Our target is a bacterial lipoyl-binding domain-containing protein: MPNTVIKMPQLGESVAEGTIGRWLKKPGDRVERDEPLVEIQTDKVNAEVPSPVAGILQQILLPEGTTASVKTDMAIIGDESPDAASPPSASDAPGAQGPEGTTSQRTPLRRRR

We start from this antibody Fv, each chain numbered sequentially, with H: and L: marking its heavy and light residues and target residues left unprefixed: VH: QVQLQQSGAELVKPGASVKLSCKASGYSFTLGKFYWVKQRPGQGLEWIGEINPLNGKTNFNEKFKSKATLTVDKSSSTAYMQLSSLTSEDSAVYYCTRVVNGWYWGQGTLVTVSA VL: DIQMTQSPASLSVSVGETVTITCRASENIYMMLAWYQQKQGKSPQLLVYAANRLKDGVPSRFSGSGSGTQYSLKINSLQSEDFGSYYCQHYWESPWTFGGGTKLEIK

Folding the sequences together gives this model.
Amino acid sequence: MPNTVIKMPQLGESVAEGTIGRWLKKPGDRVERDEPLVEIQTDKVNAEVPSPVAGILQQILLPEGTTASVKTDMAIIGDESPDAASPPSASDAPGAQGPEGTTSQRTPLRRRR
Amino acid sequence: QVQLQQSGAELVKPGASVKLSCKASGYSFTLGKFYWVKQRPGQGLEWIGEINPLNGKTNFNEKFKSKATLTVDKSSSTAYMQLSSLTSEDSAVYYCTRVVNGWYWGQGTLVTVSA
Amino acid sequence: DIQMTQSPASLSVSVGETVTITCRASENIYMMLAWYQQKQGKSPQLLVYAANRLKDGVPSRFSGSGSGTQYSLKINSLQSEDFGSYYCQHYWESPWTFGGGTKLEIK
């Protein structure tokens, strides 16, 4: 039942931050383990970040175009559709805004794309 | 200490163009999009568009697509918005914003279009 | 384009009262919603992002809620420094439209 928080990965030894280039899934989508969730951009490379678990993408915390530090929260994956149940996750993250320490996940994902 | 410093107020004539600047500091210039927002006096906020400073790619609110041109200059860490064919409806405060380890807004640039 | 309908357009209330401002989106915005406060002569400042997450440093008397197409900002125990204008903004699909704003006046 616990939600899995997806965090900004470290994409290189000296890379301390990444930019959300594009979300590959939208809230409500089912994802499989190792399925790509999001494209991260740095000065050097683009990389796709896979889901570590199967589940439903419940919430995106960082919008596309957002830059955040490594370990900043980007998305929440759980067992329940966000439309099908009250979101218990409304209280499960610290009140920090962006990546000043802890960031929350929210990004535009074009529904038709 | 991310900062967005915008250029000073502009008084311009109808039909002219103006180029507004937004100098970024305190964070990597090429990581994170710049956004531009319009606010007419006593009115709400309108999203104009965005630019990715890494590759110069833009996306616009259709209302502003023929009015605004967005560019960046990596060497000066500055984002620009040019407004063309100015009319009195373009008189407003214009903000630049970024979401880079937080949500940051410039102080705004007042543009006044007056004959 | 996604339209944001914000209400009320203005409020006149006393210190210590509780205020609720609402935004309705014309389609699902998946909690991709921010609330801003704007003081006269200043740029907007973020209060809430992701519909219900408080920006660090914002007093806990502010809270956001909602999902789907219906969202609210609540201010408990209003303080004199809370007067100003409040805006919602979605950031789901471009363009990232704003609500029409709510001017909050303190009696």

Every structure and binding outcome here is computed from models of the complex, and none is measured.

## Step 1

We begin with H:V100→I + L:N52→R + L:K55→S. The valine, in CDR-H3, rests against T67, the asparagine grazes Q59, and the lysine has no lasting contact. Upon these mutations, the complex is predicted to form more readily, and this becomes the parent sequence, the one we build on.

The isoleucine stays on T67, while neither new light-chain residue settles on the target. The binder shifts, bringing L:R53 against D73 and breaking the hydrogen bond from H:Y27 to E17. We cannot credit any one mutation.

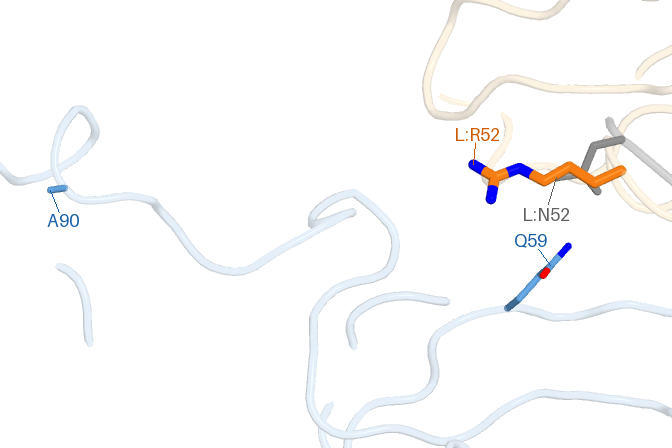
L:N52→R, with the old side chain gray, the new one orange, and target residues Q59 and A90 blue. Only one of the repeated predictions is pictured each time, with dashes for its possible hydrogen bonds; only those that persist from model to model count as bonds in the text.

## Step 2

L:M31→G removes a CDR-L1 side chain that lies against Q59. It is likely a setback. Glycine hardly reaches Q59, and although H:Y27 regains its bond to E17, the lost packing probably matters more.

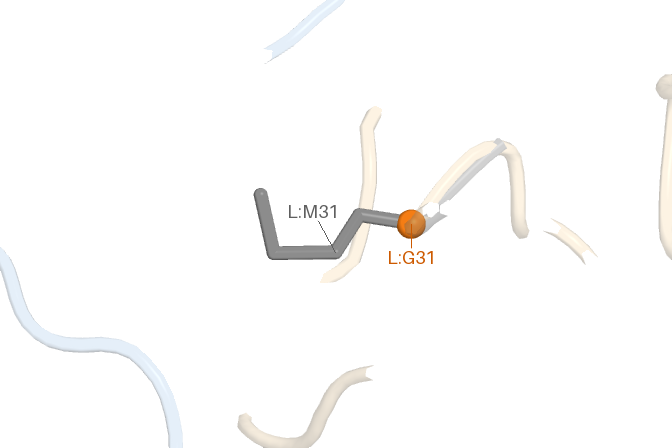
L:M31→G, with the old binder overlaid on the new pose.

## Step 3

In H:V99→L + L:M32→F + L:A50→D, the original residues touch T66, I60 and L61, respectively. H:V99 also makes a backbone hydrogen bond to T67, and L:A50 one to Q59. The verdict on this target: probable severe impairment.

The antibody docks differently. Phenylalanine reaches I60, L62 and P63, but leucine loses the T67 bond and aspartate finds no stable partner. A charge may be unwelcome beside the nonpolar L61.

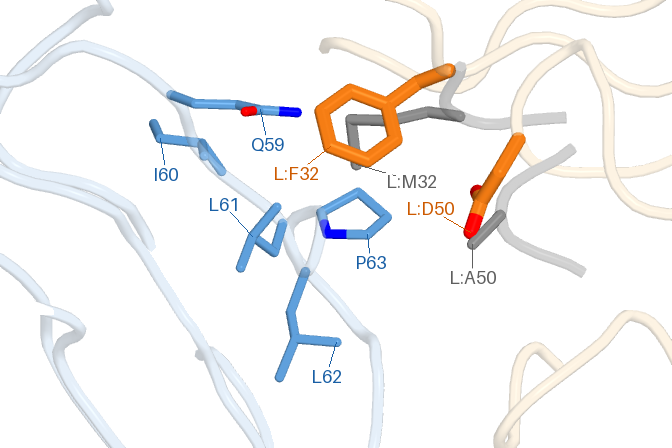
L:M32→F + L:A50→D, with target residues Q59 through P63.

## Step 4

Next comes H:N101→A + L:M31→V + L:Y91→I. The asparagine bonds to T67 and S69 and touches A68, the methionine meets Q59, and the tyrosine meets P63. The binder is now expected to bind less readily.

The T67 backbone bond and the P63 contact survive. Alanine gives up A68 and S69, however, and valine only brushes Q59. Either loss could contribute.

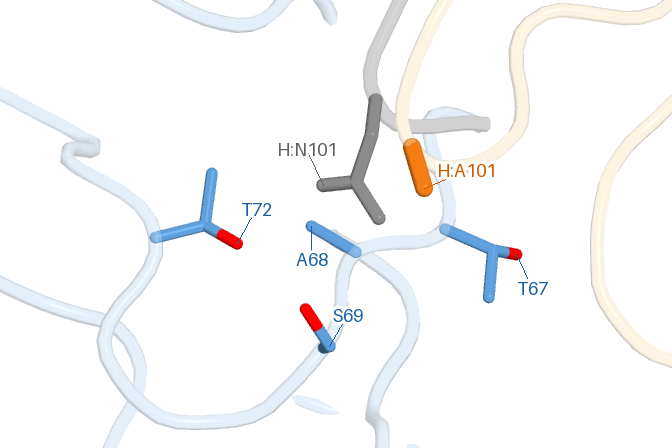
H:N101→A, with T67, A68, S69 and T72.

## Step 5

L:Y49→L replaces a framework tyrosine that just skims L61. Carrying it, the binder is predicted to bind far worse than the parent sequence. No reliable pose emerges. So faint a contact doesn't explain this, though the ring may support the neighboring loops.

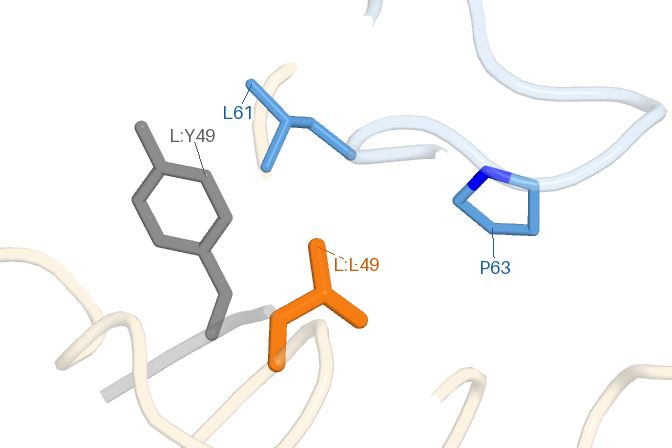
L:Y49→L, with L61 and P63.

## Step 6

H:V99→Y + L:Y30→M + L:W96→Y changes the valine at T66 and T67, along with aromatic rings resting on P27 and P63. After these mutations, the predicted affinity is much lower. The binder has no dependable placement, so crowding near T66 and lost ring packing on the prolines remain guesses.

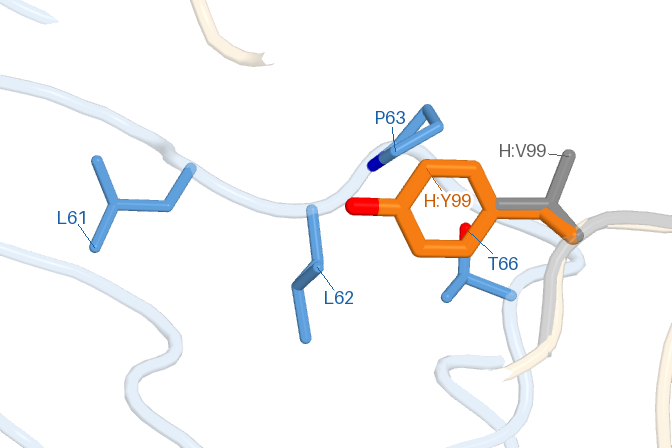
H:V99→Y overlaid on the earlier pose, with L61, L62, P63 and T66.

## Step 7

Now consider L:Y49→H + L:A50→I + L:R53→H. All three original residues meet L61, the tyrosine only faintly. The alanine also bonds to Q59, and the arginine forms a salt bridge with D73. With these mutations, the modeled complex forms far less readily. Again no trustworthy pose appears, perhaps because the surface facing L61 changes so much at once.

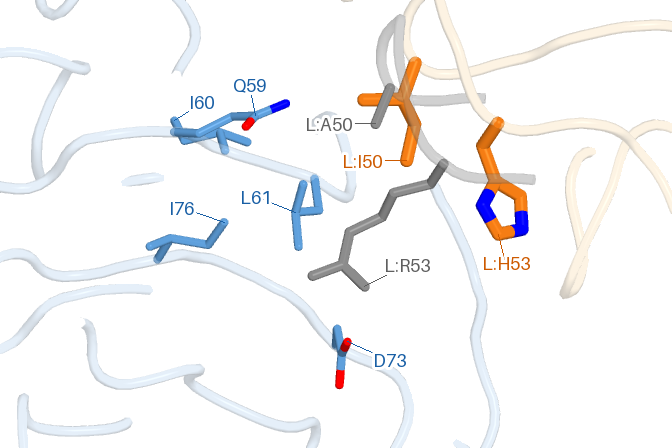
L:A50→I + L:R53→H, with Q59, L61 and D73.

## Step 8

H:N101→H + L:Y30→R + L:E93→W alters the asparagine spanning T67 to S69, the tyrosine on P27, and a glutamate with no regular partner. Together they are likely a setback.

Yet histidine keeps the T67 and S69 bonds and adds one to E17, arginine bonds to the P27 backbone, and tryptophan reaches K26, Q105 and R106. The pose shifts, but these contacts don't account for the decline.

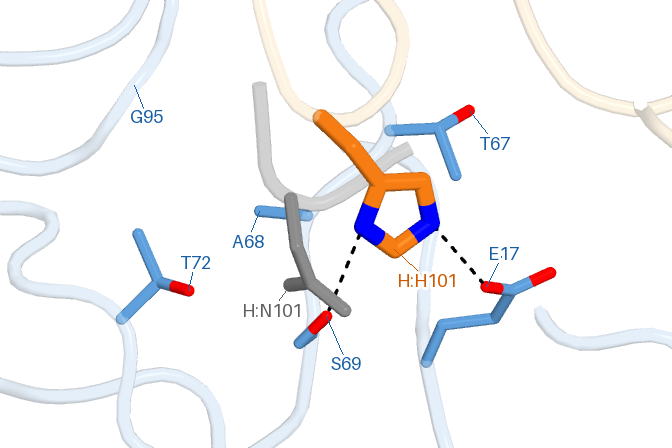
H:N101→H, with E17, T67, A68 and S69.

## Step 9

H:G32→S adds a side chain in CDR-H1, where the glycine backbone bonds to T67. The verdict: probable improvement, and we carry it forward in the parent sequence.

Serine lightly touches T19, G65 and T67, while H:L31 loses its backbone bond to T67. The contacts offer little explanation, although serine may steady a loop that glycine leaves flexible.

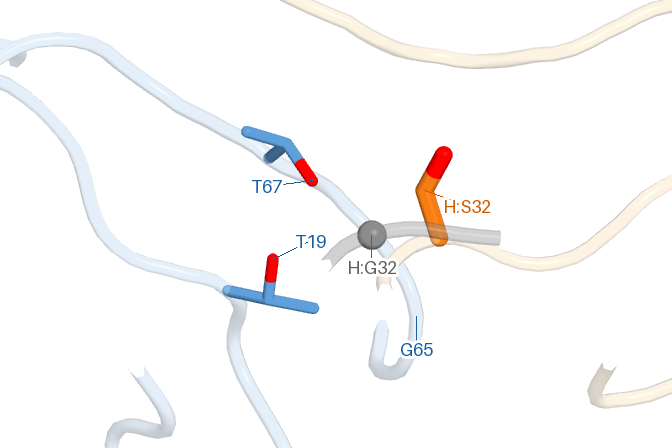
H:G32→S, with T19, G65 and T67.

## Step 10

L:R53→I replaces the arginine that leans on L61 and pairs with D73. The binder is expected to bind about as before, so we keep the parent sequence. Isoleucine retains only L61, suggesting that nonpolar packing here can suffice without the salt bridge.

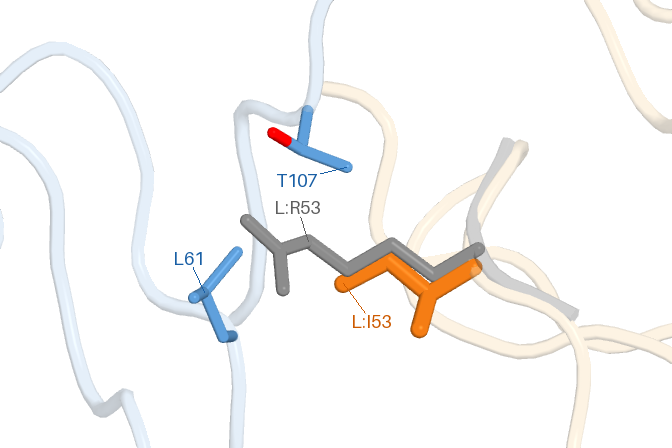
L:R53→I, with L61 and T107 and the old binder overlaid on the new pose.

## Step 11

In H:Y27→F + H:S28→M + H:S32→N, the tyrosine grazes E17, H:S28 has no steady partner, and H:S32 brushes T19, G65 and T67. Carrying these mutations, the binder is computed to bind worse than the parent sequence.

Phenylalanine meets E17 and T67, methionine reaches E17, T42 and D43, and asparagine bonds to T67. Added contacts again bring no gain, possibly because the extra bulk displaces the binder.

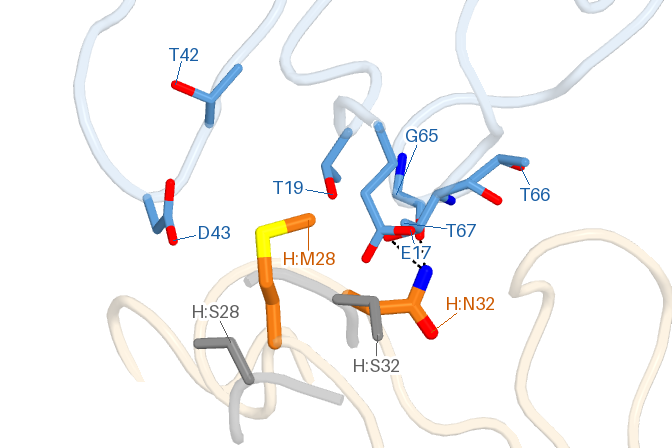
H:S32→N + H:S28→M, with E17, T42, D43 and T67.

## Step 12

H:N101→T changes only the asparagine that pairs with the T67 backbone, touches A68, and bonds to both the backbone and side chain of S69. After this mutation, the expected affinity is much lower.

Threonine holds only T67. As the binder shifts, H:K33 loses its bond to G65, H:Y35 its bond to E64, and H:W103 its contact with L62. Alanine also loses S69, in a variant that suffers less, so threonine's branched shape may add to the harm.

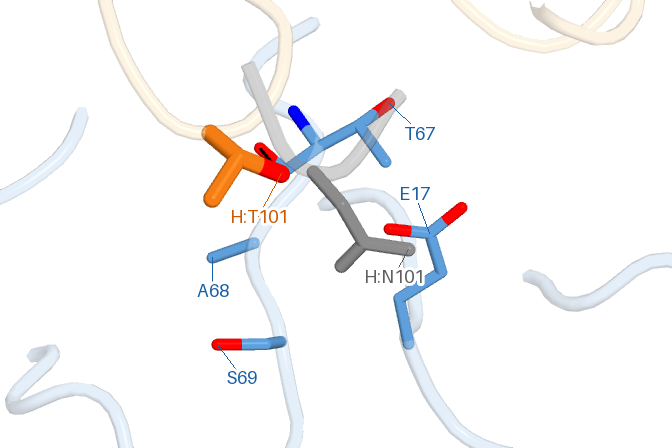
H:N101→T, with E17, T67, A68 and S69.

## Step 13

L:M31→Y puts a ring where methionine lies against Q59. Upon this mutation, the complex is predicted to form far less readily.

Tyrosine still meets Q59, but the binder moves, breaking the hydrogen bonds from L:A50 to Q59 and from L:Y91 to L61. Glycine and valine seem too short here, and tyrosine too bulky.

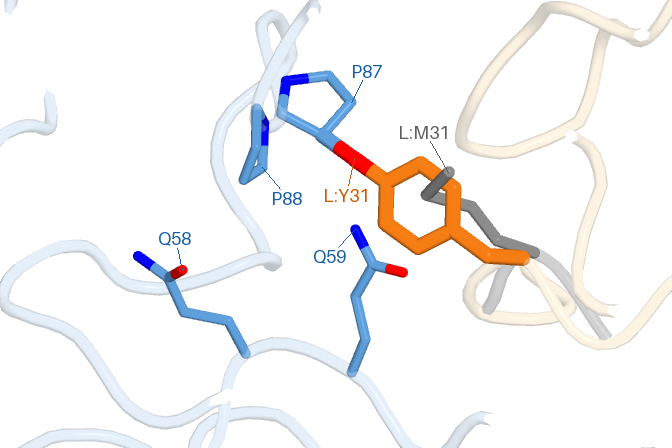
L:M31→Y, with Q58, Q59, P87 and P88.

## Step 14

H:S32→Q lengthens the side chain beside T19, G65 and T67. It is likely a major setback.

Glutamine touches those residues just as lightly, while the H:K33 bond to G65, the L:Y91 bond to L61 and the H:W103 contact with L62 disappear. Together with the asparagine variant, this suggests room for serine and little more.

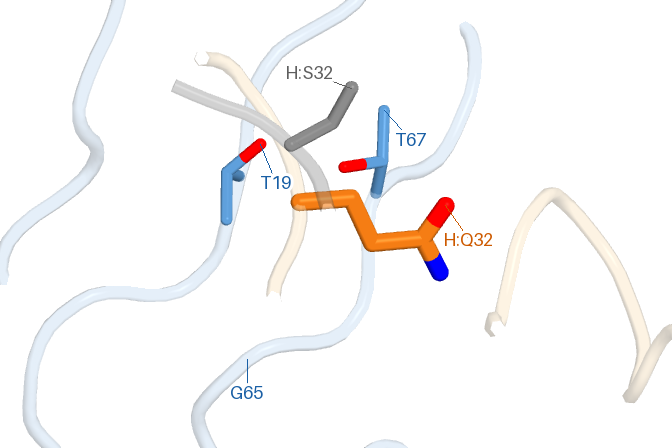
H:S32→Q, with T19, G65 and T67.

## Step 15

H:V99→L now comes alone, replacing the valine that sits on T66 and pairs with the T67 backbone. The verdict: probable severe impairment.

Leucine keeps both interactions, but the binder shifts. CDR-H1 gains contacts with T67 and T19, while H:K33 loses its G65 bond and CDR-H3 loses packing on S69 and L62. Since the tyrosine variant also fares badly, this site appears sized for valine.

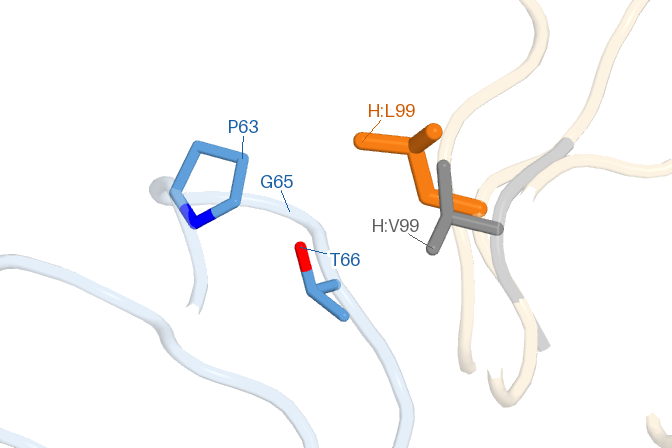
H:V99→L, with P63, G65 and T66 and the old binder overlaid on the new pose.

## Step 16

H:S28→D places a charge at a position with no lasting target contact. The binder is now expected to bind much as before, and the parent sequence stands. Aspartate finds no partner either, and probably faces solvent.

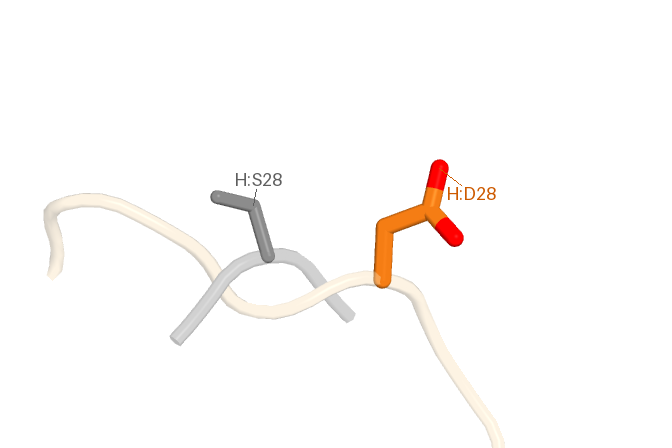
H:S28→D, with the old binder overlaid on the new pose.

## Step 17

L:A50→S adds a hydroxyl to the alanine that touches L61 and bonds to Q59. Carrying it, the binder is predicted to bind far worse than the parent sequence.

Serine keeps both contacts and bonds to the L61 backbone, but L:Y91 loses its own bond there. H:W103 also leaves L62, and L:W96 leaves P63. The hydroxyl may compete with the tyrosine and pull the interface out of alignment.

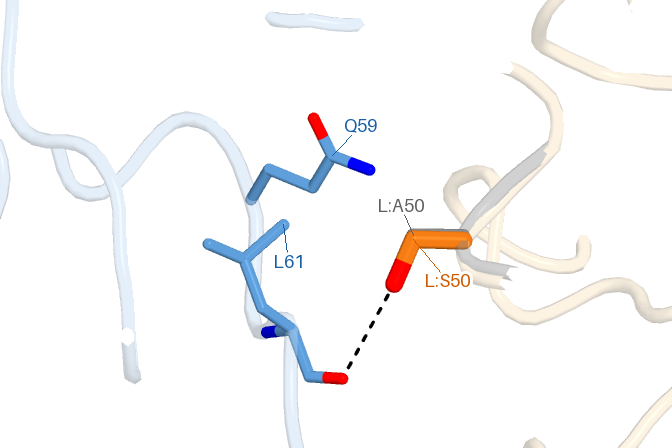
L:A50→S, with Q59 and L61 and the old binder overlaid on the new pose.

## Step 18

H:F29→R replaces a CDR-H1 phenylalanine that has no steady contact with the target. After this mutation, the predicted affinity is higher, and we keep it.

Arginine makes no steady contact either, but the pose adjusts and H:S32 settles against T66. The benefit is presumably indirect, perhaps through the loop's shape.

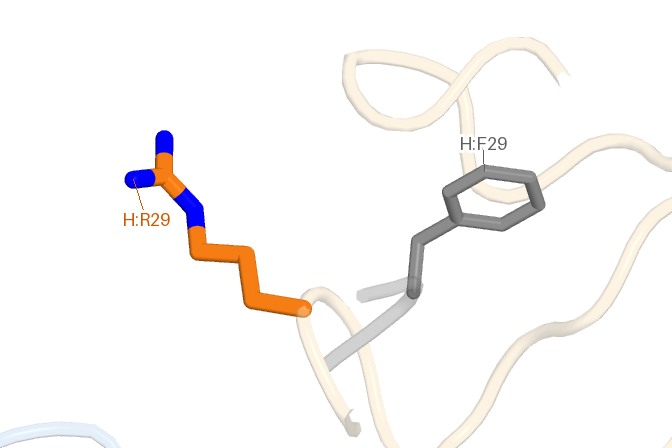
H:F29→R, with the old binder overlaid on the new pose.

## What the predictions favor

The best design carries H:F29→R + H:G32→S + H:V100→I + L:N52→R + L:K55→S. Its interface is confidently modeled, and it is predicted to bind far better than our starting antibody.

Here is its sequence: VH: QVQLQQSGAELVKPGASVKLSCKASGYSRTLSKFYWVKQRPGQGLEWIGEINPLNGKTNFNEKFKSKATLTVDKSSSTAYMQLSSLTSEDSAVYYCTRVINGWYWGQGTLVTVSA VL: DIQMTQSPASLSVSVGETVTITCRASENIYMMLAWYQQKQGKSPQLLVYAARRLSDGVPSRFSGSGSGTQYSLKINSLQSEDFGSYYCQHYWESPWTFGGGTKLEIK

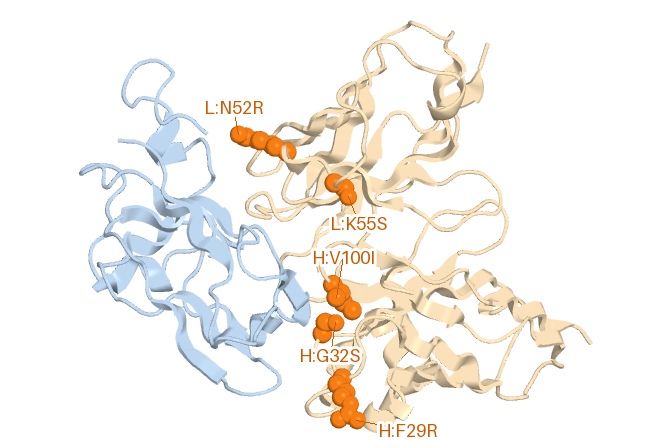
The whole final complex, with the target pale blue, the binder pale orange, and side chains that differ from the start as orange spheres.

So what does this target want? The predictions favor a close fit along Q59 to S69. The heavy chain supplies hydrogen bonds to the target's backbone: H:Y35 to E64, H:K33 to G65, and H:V99 and H:N101 to T67. The preferred side chains are a compact valine at H:99, a small serine at H:32, and an asparagine at H:101 that reaches S69.

On the light chain, they favor a flexible methionine at L:31 against Q59, a small nonpolar alanine at L:50 against L61, and tyrosine at L:49. The aromatic rings of H:W103, L:Y91 and L:W96 gather around P63, while L:Y30 and L:W92 cover P27.

There is some latitude at H:28 and L:53, and arginine helps at H:29 without direct contact. The predictions argue against larger residues at H:99 and H:32, a ring or a very short residue at L:31, and polarity at L:50. Above all, they discourage gaining a local contact at the expense of the hydrogen bonds and aromatic packing already in place.